# Nanobody edits at a cysteine dioxygenase interface

The target is cysteine dioxygenase from Alphaproteobacteria.

Target sequence: MTVTLESLADEIRTALTSDPGPGGKDTVCKIVSKALLDKEFVAAHLKDRADGEHPREVLFEDPDLGFCICGHVYAGSAHGEPHDHGSSWAIYGQATGETEMTDWKIVKQGSDAQPKLVEKERTYTLVPGDAHFYDVGDVHSPSREAPVKLIRIEGANLDEVQRSNIKAA

Starting nanobody (binder), numbered sequentially along the chain: QVQLVESGGGLVQAGGTLKLSCAASGSTSGIRYMAWYRQAPGKQRELVASIDSFIMYSYADSVKGRFTISKDNAENTLYLRMNSLKPEDTAVYYCKAITTIGHTNRDYWGQGTQVTVSS

Backbone model:
Amino acid sequence: MTVTLESLADEIRTALTSDPGPGGKDTVCKIVSKALLDKEFVAAHLKDRADGEHPREVLFEDPDLGFCICGHVYAGSAHGEPHDHGSSWAIYGQATGETEMTDWKIVKQGSDAQPKLVEKERTYTLVPGDAHFYDVGDVHSPSREAPVKLIRIEGANLDEVQRSNIKAA
Amino acid sequence: QVQLVESGGGLVQAGGTLKLSCAASGSTSGIRYMAWYRQAPGKQRELVASIDSFIMYSYADSVKGRFTISKDNAENTLYLRMNSLKPEDTAVYYCKAITTIGHTNRDYWGQGTQVTVSS
Repeated sequence: MTVTLESLADEIRTALTSDPGPGGKDTVCKIVSKALLDKEFVAAHLKDRADGEHPREVLFEDPDLGFCICGHVYAGSAHGEPHDHGSSWAIYGQATGETEMTDWKIVKQGSDAQPKLVEKERTYTLVPGDAHFYDVGDVHSPSREAPVKLIRIEGANLDEVQRSNIKAA
Repeated sequence: QVQLVESGGGLVQAGGTLKLSCAASGSTSGIRYMAWYRQAPGKQRELVASIDSFIMYSYADSVKGRFTISKDNAENTLYLRMNSLKPEDTAVYYCKAITTIGHTNRDYWGQGTQVTVSS
């Protein structure tokens, strides 16, 4: 059975409606991992890009629950600063290549005038087929030395979400 | 609509430093990605460095460790600090921005600023 955006969105909606908590996100991770095995789905929605071209495309936005399915394609190396997703959660689904992910712990809460201060907690690798859930407030940073493609499930369109002010201690 | 205006180019000796600026104005709230590109005579335009709304940085291998991209969100200004400049860095440097509104992306380019590095 070939995965489509519509069938993927339907499965995600069902999982989140059935369990809006972390269990539902765990189920979405399994759904995404299965979709990443569908080479036709990956090829259809995660097309190659030129080095430095804008990596992100919103593929689907759910009109009822507000979650998004997004494609991210990085044609070369890319390195991120520690960040969260503001009031949203996200799931990172690795389709091709590898991402070195670092999780950060908060060591000082911020305020309107001061950033949250964070320190590295652990580093791990996402490989093709992996899907990982980052809840509201989870701080992480990706690092990539070579091209990658990934599917992201976002609780809300992250283009419209304000992220926390965060600084490495 | 977004307007991009580059500044800070000029003539510099090899080993020198320049800081380029790109001021964005107009409908800037939709900007999700900004980058510096360059084009040397007879060559295709190539990426130098980029930054997106997730604070992901990318650098061309030829400038990694020498150039630093940064953005001042309050001033909507993109910067490129160029250290240890080489004659092969000679090019017109262009600022690029991409806006995303709904699911629609739009590209915007500045007019460019010339950087010339003498040996």

All structures and changes in binding described here are computational predictions, not laboratory measurements.

## The CDR loops

The first mutant is F54D/T100V. Binder F54 in CDR2 rests against target R56, H72, L158 and R163, while T100 in CDR3 only grazes target H54 and D159. The modelled interface improves, and this mutant becomes the parent for further edits. Binder D54 finds no stable partner, V100 remains marginal, and binder I55 exchanges packing on target E81 for H83. These contacts do not explain the gain.

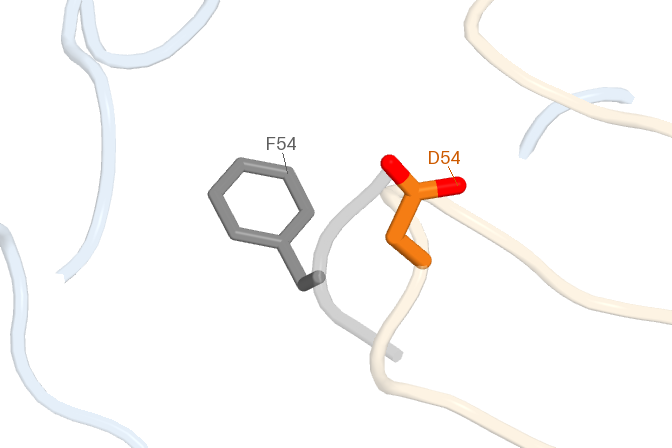
F54D, with the old binder overlaid on the new pose, the old side chain gray and the new one orange; target residues, blue in close-ups, are too distant to appear. Only one of the repeated predictions is pictured each time, with dashes for its possible hydrogen bonds; the discussion ignores those that don't recur across predictions.

V100T/H103G alters two CDR3 residues: V100, which brushes target H54 and D159, and H103, which lies against target V58. Predicted affinity is lower, so the parent stays. T100 is as peripheral as the valine, and G103 makes no lasting contact. Losing the cover over hydrophobic V58 is a plausible cause, although the edits are not separated.

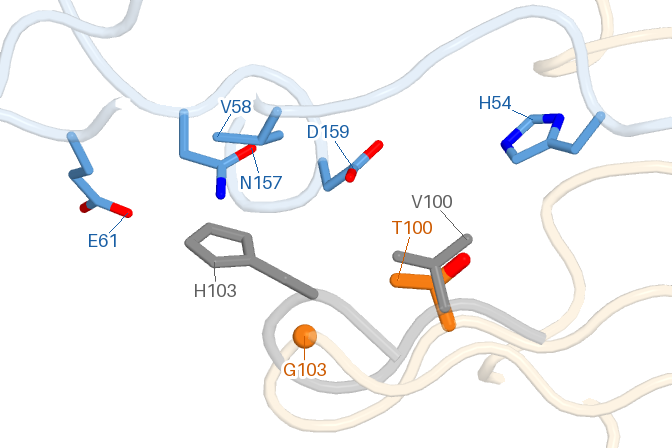
V100T/H103G near target H54, V58, E61, N157 and D159.

In R32K/Y57R, the outgoing CDR1 arginine forms a salt bridge and a backbone hydrogen bond with target D159. The CDR2 tyrosine leans on target E81 and pairs its backbone with that of H79. The combination is predicted to be advantageous and is carried forward. K32 keeps the hydrogen bond but not the salt bridge, while R57 preserves the tyrosine's contacts and adds a salt bridge to E81. That charge pairing may help, but neither edit can be credited alone.

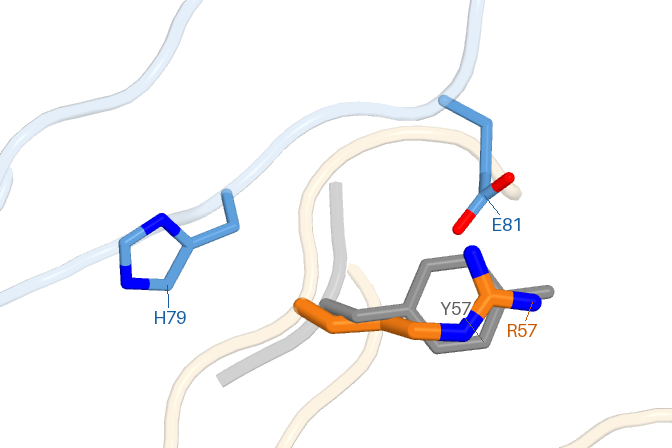
Y57R beside target H79 and E81.

## Around the target's G52–P55 loop

Y33L replaces a CDR1 tyrosine that, in the parent, sits on target P55. Predicted affinity is higher, making this the new parent. L33 only skims target G52–P55, but binder K32 now reaches target H54, I98 reaches E53, and S58 reaches A78. Binder D52 and M56 lose contact with target Y74. A smaller side chain may let its neighbours settle closer to the loop.

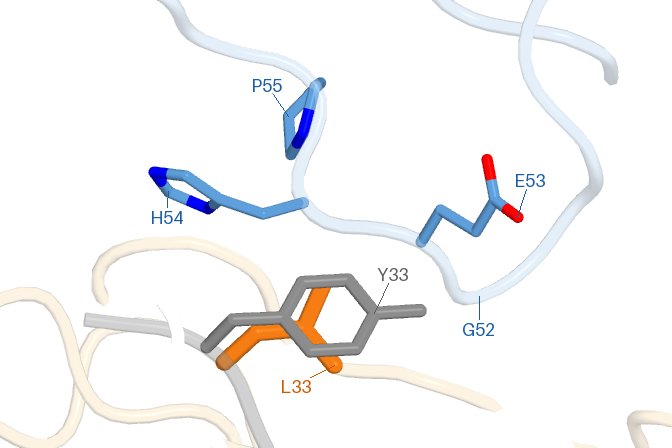
Y33L with target G52, E53, H54 and P55.

D52P/S53P changes adjacent CDR2 residues. Binder D52 contacts target P55, and S53 hydrogen-bonds through its backbone to target R163. The modelled interface deteriorates, and the mutant is dropped. P53 lies on target H54 and P55, but the hydrogen bond is gone and binder I55 leaves target G80, H83 and R163. Consecutive prolines probably constrain CDR2 unfavorably, despite new salt bridges from binder D54 to target R152 and R163.

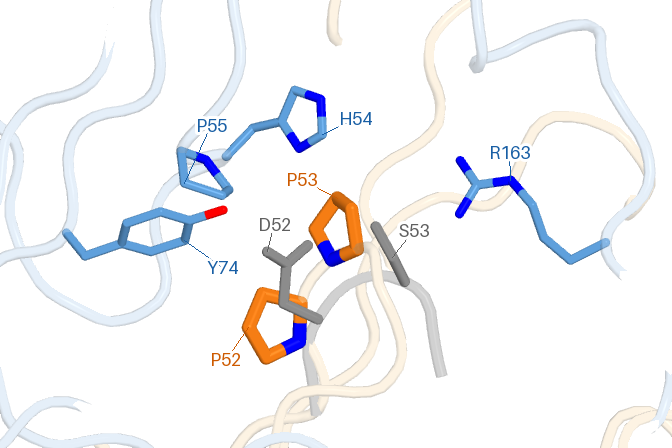
D52P/S53P with target H54, P55, Y74 and R163.

I98T puts a smaller, polar residue in place of a CDR3 isoleucine lying against target E53 and H54. The modelled interface improves, and the edit joins the parent. T98 itself hardly meets H54. However, binder L33 now rests on that histidine, binder D52 hydrogen-bonds to it, and M56 regains target Y74. Removing bulk again seems to make room for other residues.

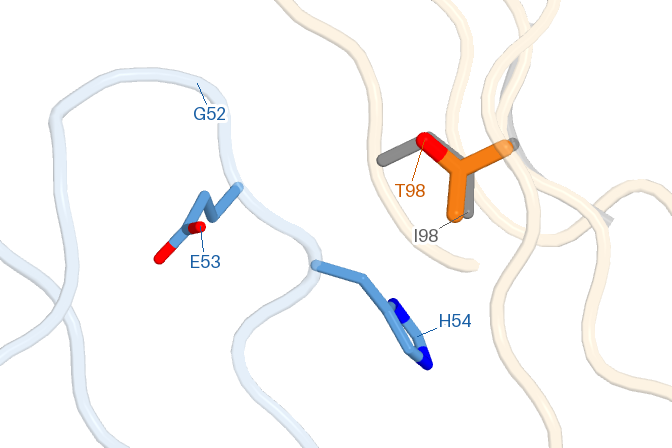
I98T near target G52, E53 and H54.

## CDR2 and the target's H79–H83 segment

I55P/R57I edits two residues whose backbones bond to target E81 and H79, respectively. Binder I55 also contacts target G80, E81, H83 and R163, and R57 forms its salt bridge with E81. The pair is predicted to be tolerated, without displacing the parent. Both backbone bonds survive while the side-chain contacts disappear, suggesting that main-chain pairing matters more here. A salt bridge from binder D54 to target R152 may also compensate.

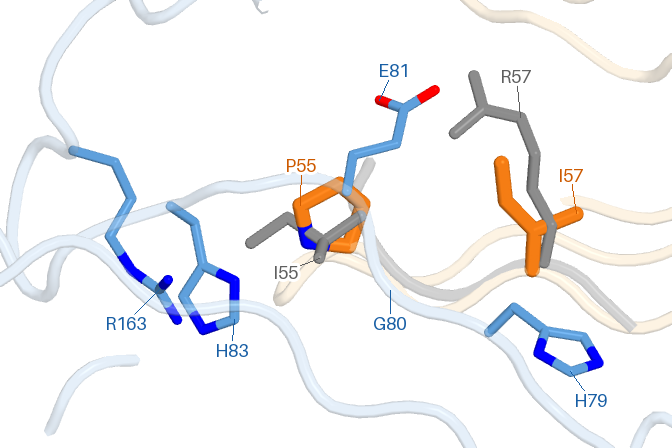
I55P/R57I with target H79, G80, E81, H83 and R163.

S53T adds a methyl group to the binder serine whose backbone bonds to target R163. Predicted affinity is essentially unchanged, and the serine stays. T53 makes the same bond, as expected for an interaction that does not use the side chain.

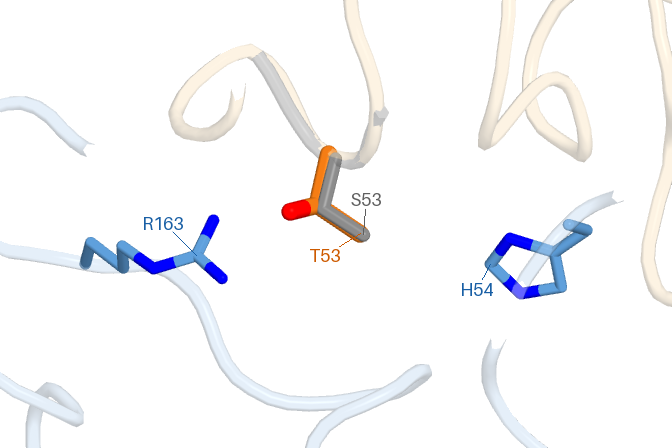
S53T near target H54 and R163.

I55P alone removes the binder isoleucine that spans target G80, E81, H83 and R163. The modelled interface holds about level, and the parent is retained. P55 of the binder only brushes target H79–E81, this time without the backbone bond. Binder D54 engages target R152 and R163, and binder D52 shifts from target H54 to Y74, which may offset the loss.

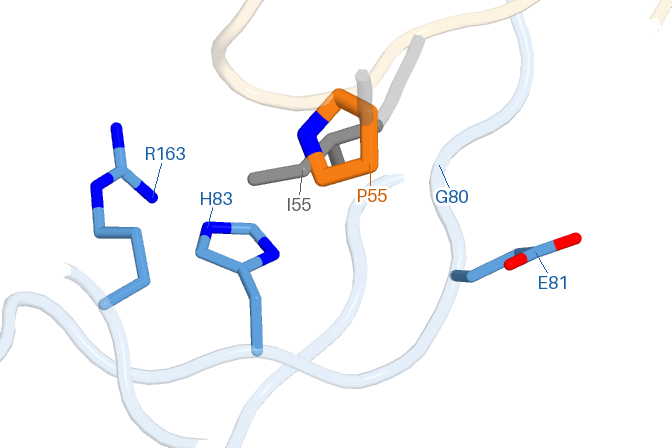
I55P with target G80, E81, H83 and R163.

## CDR1 and target H54

K32R/L33Y restores the starting CDR1 residues. Binder K32 and L33 both touch target H54, and K32 also bonds to the backbone of target D159. This reversion is predicted to be damaging and is discarded. R32 recovers the D159 salt bridge, while Y33 spreads over target G52–P55 and bonds to the G52 backbone. Binder residues 32 and 100, however, no longer pack against H54.

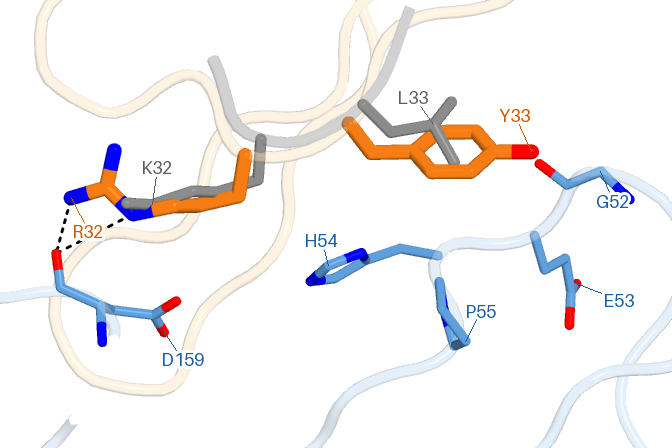
K32R/L33Y with target G52–P55 and D159.

L33Y by itself exchanges the binder leucine on target H54 for tyrosine. Predicted affinity falls below that of the parent, which is kept. The ring again covers target G52–P55, while binder K32 and V100 lose their packing on H54 and I55 its packing on target E81. Tyrosine alone is thus enough to cause a decline, probably by crowding its neighbours despite making more contacts itself.

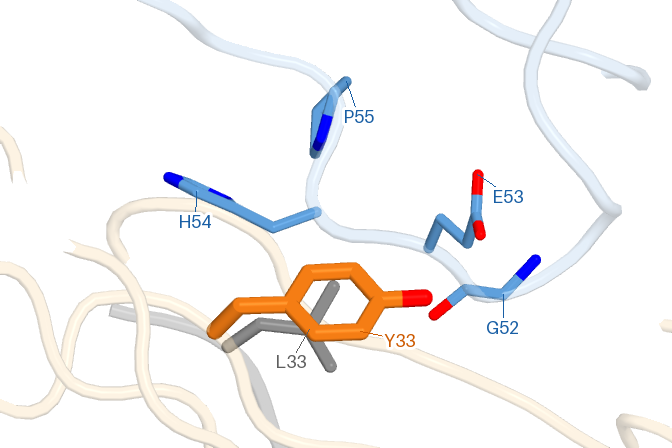
L33Y with target G52, E53, H54 and P55.

## CDR2 and its flanking contacts

In D52L/I55T, the outgoing binder aspartate bonds to target H54 and touches P55, and the isoleucine lies along target G80, E81, H83 and R163. The modelled interface is comparable, so neither edit is adopted. L52 keeps only the P55 contact. T55 retains the E81 backbone bond and adds a hydrogen bond to R163, possibly balancing the lost interactions.

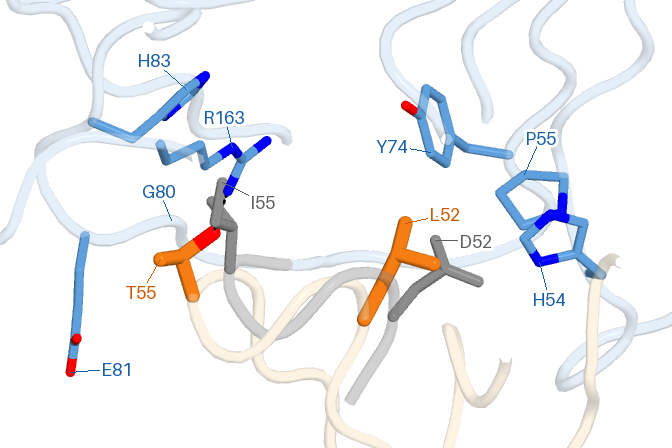
D52L/I55T among target H54, P55, Y74, G80, E81, H83 and R163.

S58G removes a binder hydroxyl that bonds to the backbone of target S77. The edit is predicted to be tolerated, and the parent stands. G58 makes little contact and framework K64 also lets go of S77, but the backbone of binder Y59 bonds to it instead, apparently filling the gap.

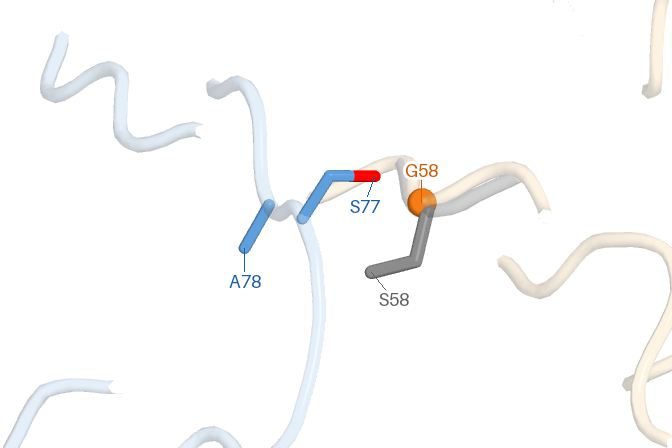
S58G beside target S77 and A78.

I55V/K96N shortens the binder isoleucine on target G80, E81, H83 and R163 and replaces a CDR3 lysine bonded to the backbone of target G52. Predicted affinity is lower, and the mutant is set aside. V55 holds only E81, N96 has no steady partner, and binder K32 and D52 release target H54. Because other mutants tolerate changes at position 55, loss of the long lysine is the likelier cause, though it is not tested alone.

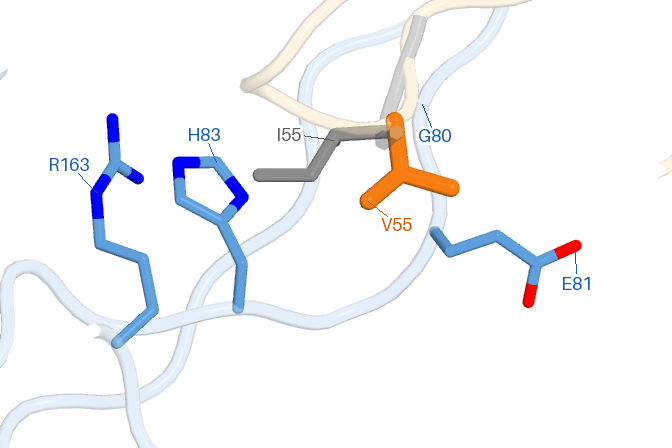
I55V with target G80, E81, H83 and R163.

K32R/R57Y reverts binder K32, which contacts target H54 and D159, and R57, which pairs with target H79 and E81. Predicted affinity is about the same, leaving the parent in place. R32 keeps H54 and gains a salt bridge to D159, while Y57 loses the one to E81 but keeps the H79 backbone bond. The earlier benefit of the opposite exchange therefore seems to depend on the surrounding residues.

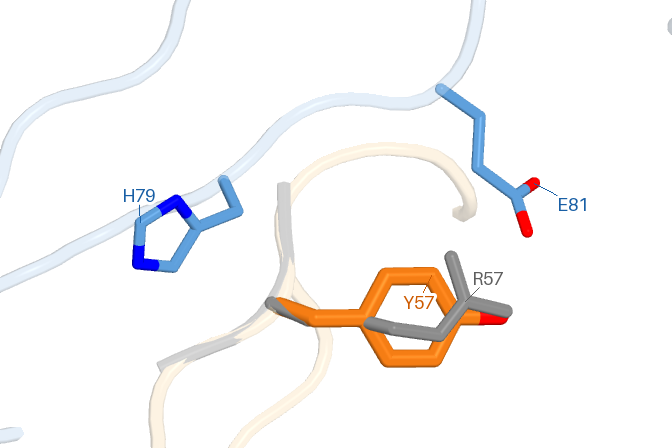
R57Y beside target H79 and E81.

## What the target favors

The best design is R32K/Y33L/F54D/Y57R/I98T/T100V. Its interface is confidently modelled, and its predicted binding is far better than that of the starting nanobody.

Final sequence: QVQLVESGGGLVQAGGTLKLSCAASGSTSGIKLMAWYRQAPGKQRELVASIDSDIMRSYADSVKGRFTISKDNAENTLYLRMNSLKPEDTAVYYCKATTVIGHTNRDYWGQGTQVTVSS

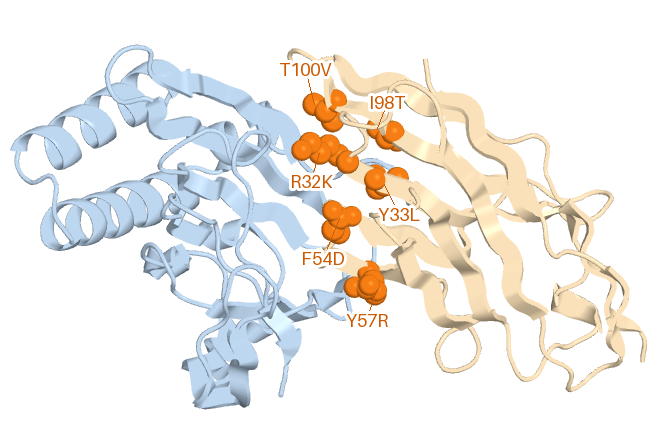
The final complex, with the target pale blue, the binder pale orange and side chains that differ from the start shown as orange spheres.

The predictions favor a binder that surrounds target H54 without crowding it. Leucine suits binder position 33 better than tyrosine, and threonine suits 98 better than isoleucine, apparently leaving room for binder K32, D52 and V100. Position 32 accepts lysine or arginine facing target D159.

CDR2 carries the other main patch, with backbone bonds from binder positions 53, 55 and 57 to target R163, E81 and H79. Side chains at 55, 57 and 58 can vary, and position 54 does not need an aromatic ring. Hydrophobic binder M56 sits among target Y74, A78–G80 and P142, although no mutant tests it.

The predictions also favor keeping binder K96 within reach of target G52 and H103 over target V58, with the caveat that each is only changed alongside another edit. They argue against tyrosine at binder position 33 and paired prolines at 52 and 53.